Mutations in a nanobody designed against the bacterial toxin HicA

Target, HicA: MTEKILGQMRREPTNVRFSALLKVCTQYFGEPRRSGTSHAVFKTPWPGDPRVNIQNDNGKAKAYQVRQVLQAIEKLTESQHAR

Starting nanobody (VHH), numbered sequentially like the target: QVQLQESGGGLVQPGGSLRLSCAASGSSFDRNNYGWYRQPPGKQREWVATIAPLGYAVYADSVKGRFAISRDNAKNTVYLQMNDLKPEDTAVYYCNASNAASESWGQGTQVTVSS

Co-folded model of the target and the binder:
């Protein structure tokens, strides 16, 4: 489920549904703040960058934001992964 | 609305250990980051550690390797295990619950590291 979506994000960042990215971000970063009908902002456990913001572009996520989300997930998981 | 109640503070000798607890009540425990902050005497509040919804932890450099944050989703409780305590760890420790939409704070618990 989440691993399948992460794989798609890595392989095809231009072909990721906004709803799928929203679910992934919510699992990793918690409840978003919705702004308007097409934006979701997430809080990270660190100050500053990378930030996690995503936008709905006709049902798809923006590719650069998919890449930013991947960077944020990598930062989050690298702090833990000796287990 | 999330309410937070810290416990476990006290007086401890340098090199000792202490475990803080933070009981969360209210909605959506699993959709928040939880963190510990501290305010040393006469100083500004500073960040100590944060644990994300899936259990990933991030630490301030000053406590890395000595402190461990954890969460028990079944008990809606967050812990801070503090080892190898030093006088500079003396502070009021605050639990924090946050997400992009909201933030809540506990009342604080005093930790004093002294001979």
């Amino acid at each position: 489920m989440t691993e399948k979506i992460l794989g798609q994000m890595r392989r095809e960042p231009t072909n990721v549904r906004f709803s799928a990215l929203l679910k992934v971000c919510t699992q990793y970063f918690g409840e978003p703040r919705r702004s308007g009908t097409s934006h979701a902002v997430f809080k990270t456990p660190w100050p500053g960058d990378p930030r996690v913001n995503i936008q709905n572009d006709n049902g798809k996520a923006k590719a650069y934001q998919v890449r930013q989300v991947l960077q944020a997930i990598e930062k989050l998981t690298e702090s833990q992964h000796a287990r | 609305q999330v309410q937070l109640q810290e416990s476990g503070g006290g007086l401890v000798q340098p090199g000792g250990s202490l475990r803080l607890s933070c009981a969360a009540s209210g909605s959506s425990f699993d959709r928040n980051n939880y963190g510990w902050y501290r305010q040393p005497p006469g100083k500004q509040r500073e960040w100590v550690a944060t644990i994300a919804p899936l259990g990933y932890a991030v630490y301030a450099d000053s406590v890395k390797g000595r402190f461990a944050i954890s969460r028990d989703n079944a008990k809606n409780t967050v812990y801070l295990q503090m080892n190898d305590l030093k006088p500079e760890d003396t502070a009021v420790y605050y639990c924090n619950a946050s997400n992009a939409a909201s933030e809540s704070w506990g009342q604080g618990t005093q930790v004093t590291v002294s001979s």

All structures and effects described here came from computational prediction rather than measurement, and real binding may differ.

The first variant combined P53L in CDR2 with A101S in CDR3 and was predicted to stabilize the complex. P53 had packed against target Y28 and F29, whereas leucine only grazed F29 and G30, and S101 kept just a faint contact with target R33. Elsewhere, nanobody R31 lost its salt bridge and backbone hydrogen bond to target E31, but nanobody W47 gained packing on target W46 and P47, and nanobody T50 hydrogen-bonded to the backbone of target P45. Any benefit may have come from this redistribution of contacts. The variant became the parent sequence, the best design so far and the basis for further mutations.

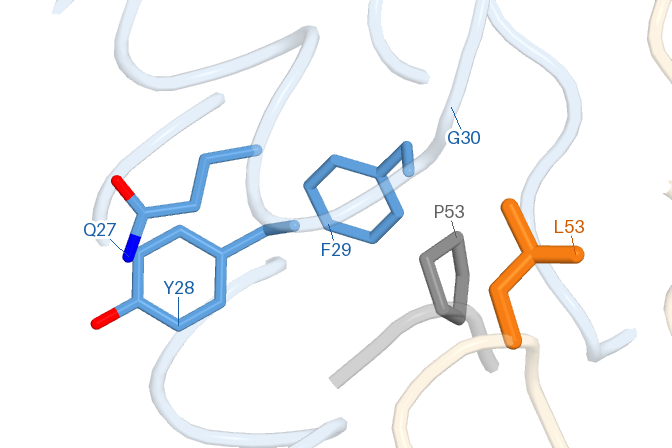
P53L is shown near Q27, Y28, F29 and G30, with the old side chain in gray, the new one in orange and target residues in blue. In every panel, a dashed line is a polar contact in that particular model; the text counts only contacts that most of the models share.

With L54M and Y56H in CDR2 and E103I in CDR3, the modelled interface deteriorated. Y56 had packed on target L76 and T77, at the end of a helix, and on Q80 beyond it. The smaller histidine ring no longer reached Q80, which may have contributed. M54 and I103 remained as peripheral as the residues they replaced, and the parent sequence was kept.

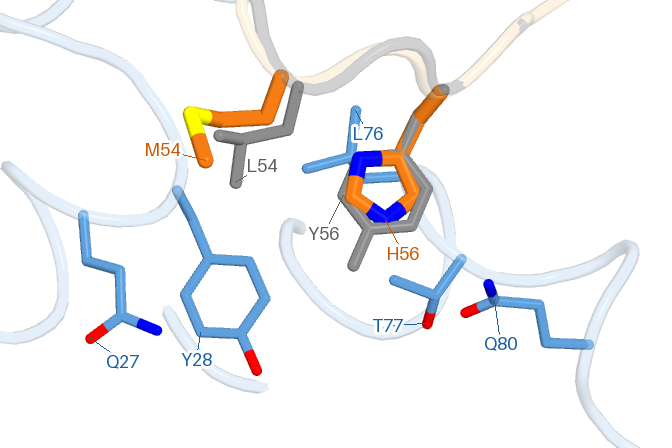
Y56H and L54M are shown with target Q27, Y28, L76, T77 and Q80.

Y56F together with S101A was strongly disfavored by the calculation. Phenylalanine lacks the tyrosine hydroxyl but still packed on target L76, T77 and Q80, while A101 lost the light contact serine had made with target R33. Such small differences did not explain so large an effect.

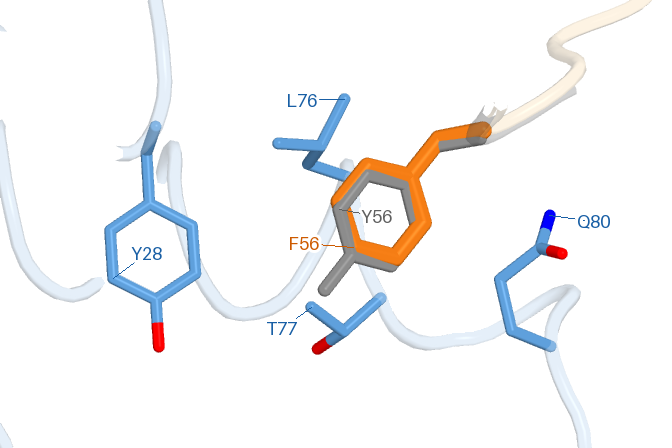
Y56F is shown beside target Y28, L76, T77 and Q80.

The pair A52L and N99W was predicted to destabilize the complex severely, and the nanobody could no longer be placed reliably. In the parent sequence, A52 of CDR2 packed on target P45 and N99 of CDR3 brushed target K43. Both replacements added bulk, which either site may have been unable to accommodate.

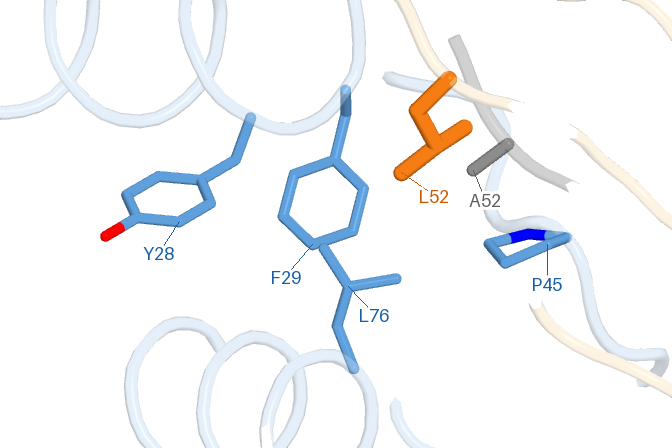
A52L is shown among target Y28, F29, P45 and L76.

A variant carrying T50R, Y56S and S101D was also predicted to be very harmful, yielding no dependable binding arrangement. T50 had both packed on target P45 and hydrogen-bonded to its backbone, a close fit that a long, charged arginine would probably struggle to reproduce. Serine removed the aromatic ring that had covered target L76, T77 and Q80, and aspartate added a charge at position 101.

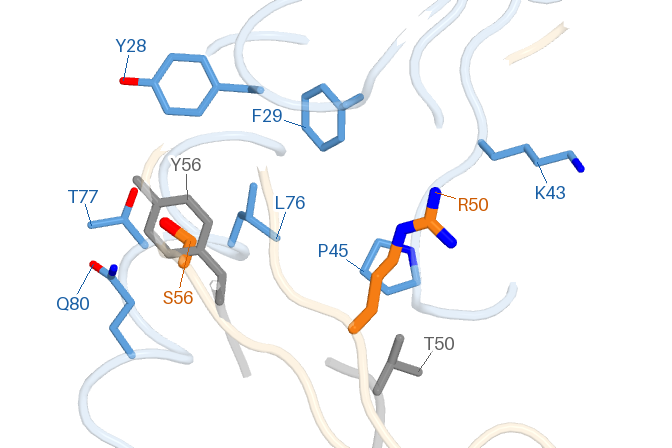
Y56S and T50R are shown with target Y28, F29, K43, P45, L76, T77 and Q80.

The modelled interface deteriorated sharply on introducing A57L, N99Q and A100Y. L57 preserved the backbone hydrogen bond to target S79, and Q99 stayed in marginal contact with target K43. The clearest change was in CDR3, where A100 had packed on target P32 and R33 and hydrogen-bonded to R33 through its own backbone. Tyrosine packed on R33 and V41 but lost both P32 and that bond, suggesting that a large ring kept the loop from lying close to the target strand.

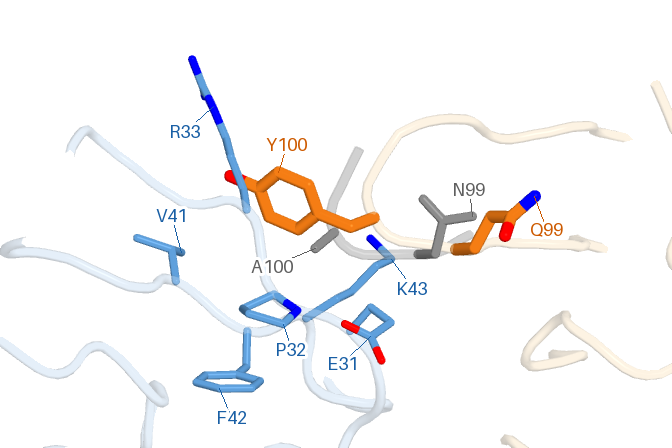
A100Y and N99Q are shown near target E31, P32, R33, V41, F42 and K43.

N33L in CDR1, combined with A100G, was disfavored by the calculation. Leucine packed on target F29, K43, T44 and P45, where asparagine had only skimmed the last three. Glycine, lacking a methyl group, gave up the packing on target P32 and R33 and instead formed a backbone hydrogen bond with target E31. Nanobody R31 regained its salt bridge to E31, but nanobody W47 lost its packing on target W46, and a salt bridge from nanobody K64 to target E78 disappeared. The losses apparently outweighed the gains.

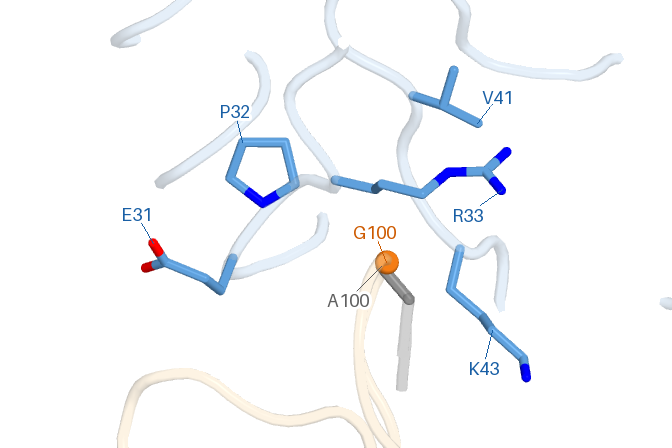
A100G is shown with target E31, P32, R33, V41 and K43.

Mutations T50F, L54H and A100D were together predicted to be highly destabilizing, and the position of the nanobody became uncertain. Phenylalanine removed the threonine hydroxyl and added a large ring beside target P45. Aspartate put a charge where alanine had packed on target P32 and R33, not far from the acidic E31. Either could have mattered, as could the change at the lightly engaged L54.

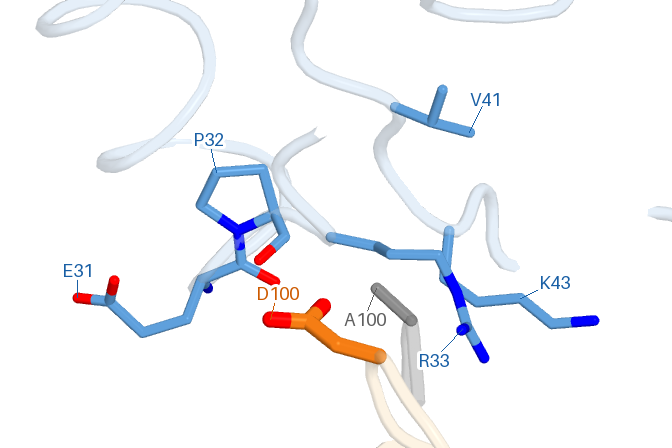
A100D is shown near target E31, P32, R33, V41 and K43, with the variant superimposed on the pose of the parent sequence.

The calculation strongly disfavored L54I, Y56I and A100G in combination, and gave no credible model of the complex. The variant lost the flat ring lying on target L76, T77 and Q80 as well as the methyl group against target P32 and R33, so two separate patches may have been weakened at once.

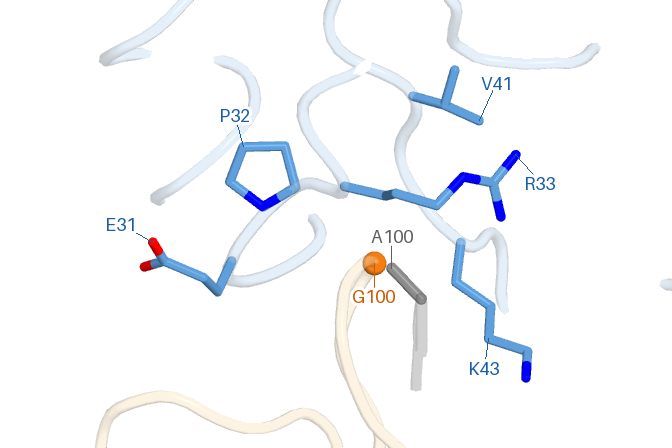
The site of A100G is shown beside target E31, P32, R33, V41 and K43.

Two CDR2 mutations, L53Y and Y56R, were predicted to do substantial harm, again leaving the binding mode unresolved. L53 had made only glancing contact with target F29 and G30, and whether a tyrosine could use that space was unclear. At position 56, a flexible, charged arginine was probably a poor substitute for a ring over the hydrophobic target L76.

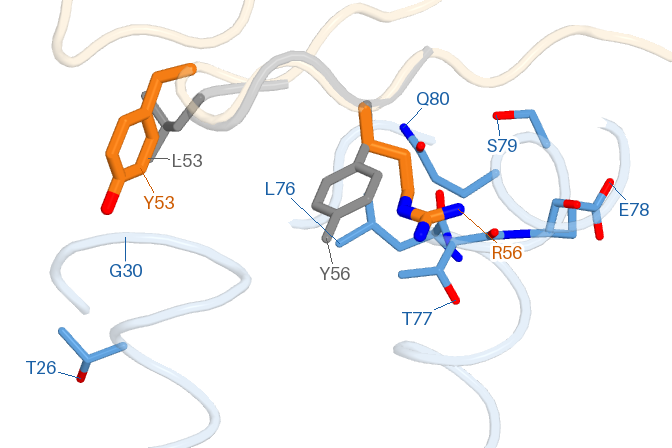
Y56R and L53Y are shown, with the variant overlaid on the pose of the parent sequence, near target T26, G30, L76, T77, E78, S79 and Q80.

When N33Y, Y56I and V58I were made together, the modelled interface deteriorated markedly. Y33 packed on target F29, K43 and P45 and hydrogen-bonded to the K43 backbone, but CDR2 covered less of the target: I56 lost T77, and I58 kept only P45 of the P45, W46 and L76 contacted by valine. The nanobody shifted, restoring its R31 interactions with target E31 at the expense of its W47 packing and T50 hydrogen bond. New contacts from CDR1 evidently did not compensate.

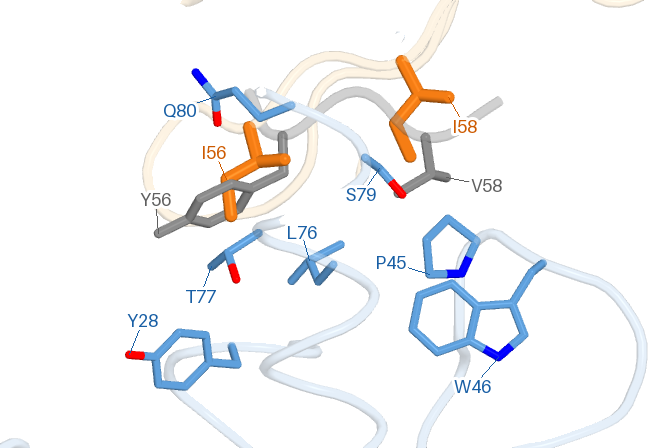
Y56I and V58I are shown with target Y28, P45, W46, L76, T77, S79 and Q80.

L53K, L54Y and Y56W, all in CDR2, were predicted to destabilize the complex greatly. No trustworthy placement emerged to compare with the earlier contacts on target Q27 to G30 and on L76, T77 and Q80. Although position 56 remained aromatic, three longer or bulkier side chains in one short loop may have crowded the interface.

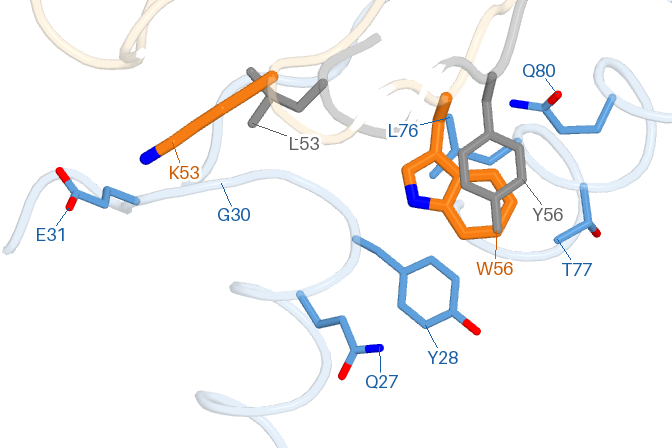
Y56W and L53K are shown near target Q27, Y28, G30, E31, L76, T77 and Q80.

Pairing Y56H with N99W was heavily disfavored, and the nanobody had no well-defined position. Histidine at 56 had previously been compatible with a defined complex, whereas both variants containing W99 lacked one. This pointed tentatively to tryptophan being too large beside target K43, although neither mutation was tested alone.

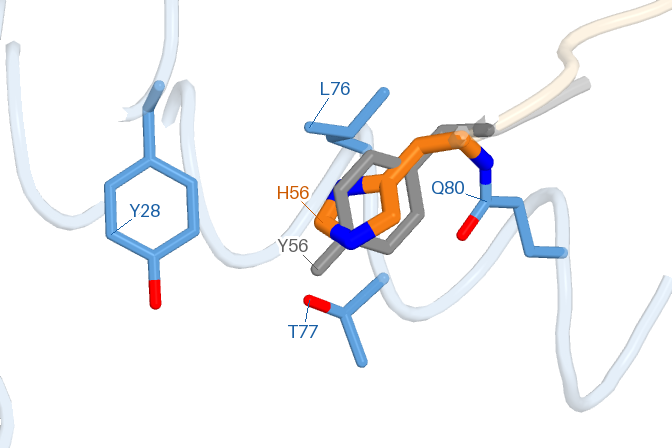
Y56H is shown with target Y28, L76, T77 and Q80.

The combination of N33L and S101A was predicted to be very harmful. L33 packed on target F29, K43 and T44, and A101 lightly touched target E31 and P32 instead of R33. Nanobody R31 recovered its bonds to E31, while the W47 packing and T50 hydrogen bond were lost. This exchange did not readily explain the size of the effect, but both strongly disfavored variants that restored A101 hinted at a preference for serine there.

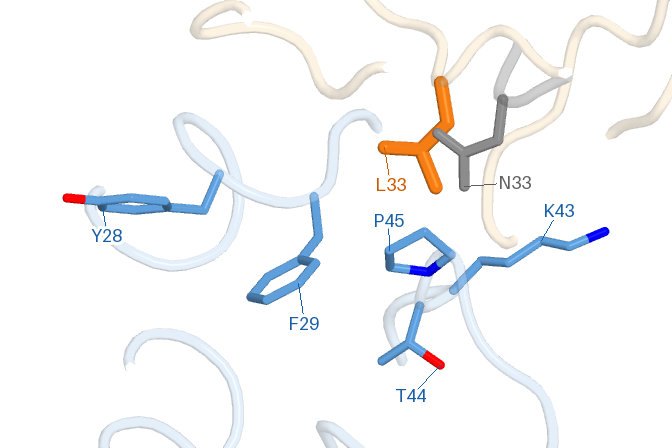
N33L is shown among target Y28, F29, K43, T44 and P45.

S98T and N99H, adjacent in CDR3, were strongly disfavored by the calculation, which produced no reliable complex. Both original residues had made only slight contact with target K43, so lost contacts offered little explanation. The added branch and ring may instead have disturbed the shape of the loop.

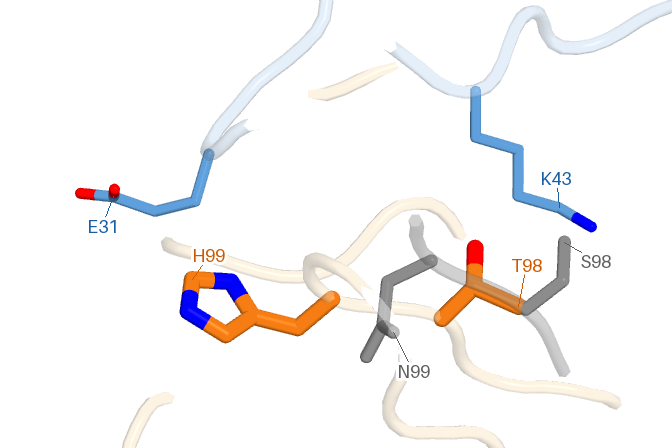
S98T and N99H are shown near target E31 and K43.

With D30S, N33L and L53P, the modelled interface improved. The restored proline again packed on target Y28 and F29, and L33 packed on target K43 and T44, where asparagine had made little contact. Neither aspartate nor serine at position 30 touched the target consistently, though removing a negative charge may have helped neighboring R31 approach target E31. R31 regained its salt bridge, packing and backbone hydrogen bond there, while the W47 packing and T50 hydrogen bond were lost. Because N33L had also appeared in disfavored variants, any benefit from it seemed to depend on context. This variant became the parent sequence.

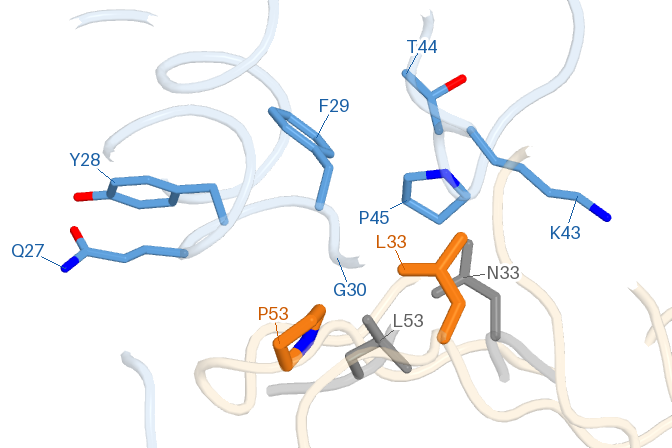
N33L and L53P are shown with target Q27, Y28, F29, G30, K43, T44 and P45.

On this background, L33I, L54V and Y56F were predicted to destabilize the complex considerably. I33 added packing on target P45 and the T50 hydrogen bond returned, but the shorter V54 lost target Q27. Y56 had spanned target Y28, L76, T77, H81 and A82, whereas phenylalanine contacted only L76, T77 and Q80. Reduced coverage by CDR2 was a plausible cause, and the mutations were not retained.

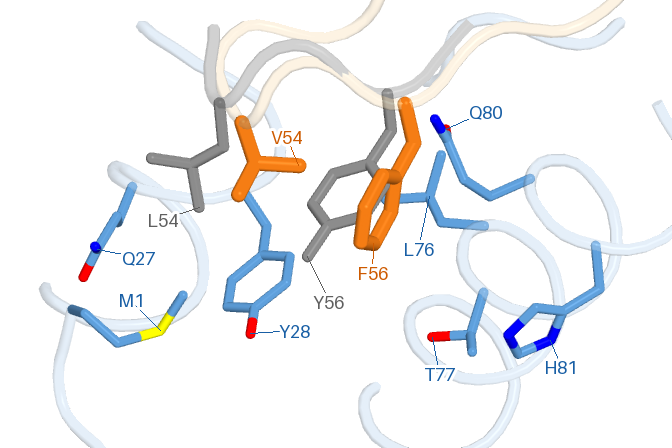
Y56F and L54V are shown with target M1, Q27, Y28, L76, T77, Q80 and H81.

The best design overall differed from the starting nanobody by D30S, N33L and A101S, position 53 having returned to proline. Its interface was modelled with confidence and was strongly favored over the starting one.

Final nanobody: QVQLQESGGGLVQPGGSLRLSCAASGSSFSRNLYGWYRQPPGKQREWVATIAPLGYAVYADSVKGRFAISRDNAKNTVYLQMNDLKPEDTAVYYCNASNASSESWGQGTQVTVSS

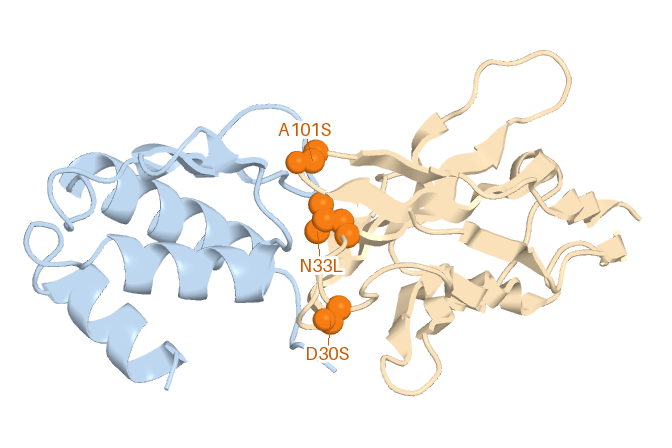
The whole final complex is shown with HicA in pale blue, the nanobody in pale orange and the side chains that differ from the start as orange spheres.

Overall, the predictions favored a binder that covered the helical surface of HicA at Y28, F29, L76 and T77 with ring-shaped and nonpolar CDR2 side chains: P53, L54 and particularly Y56, with a small A52 beside them. Every variant that replaced Y56 was disfavored, even with another aromatic residue. Target P45 was met by the compact T50 and V58, and target Q80 by the backbone of A57. Along target E31 to R33, the calculation favored R31 for its salt bridge and backbone hydrogen bond, and A100 for close packing and backbone pairing, with serine at 30 and 101 nearby. Target K43 received packing from L33, a hydrogen bond from S98 and a salt bridge from E103. The changes to avoid were added bulk at nanobody positions 50, 52, 98, 99 and 100, glycine at 100, and loss of the tyrosine at 56. Because mutations were always made in groups, these position-specific preferences remained inferences.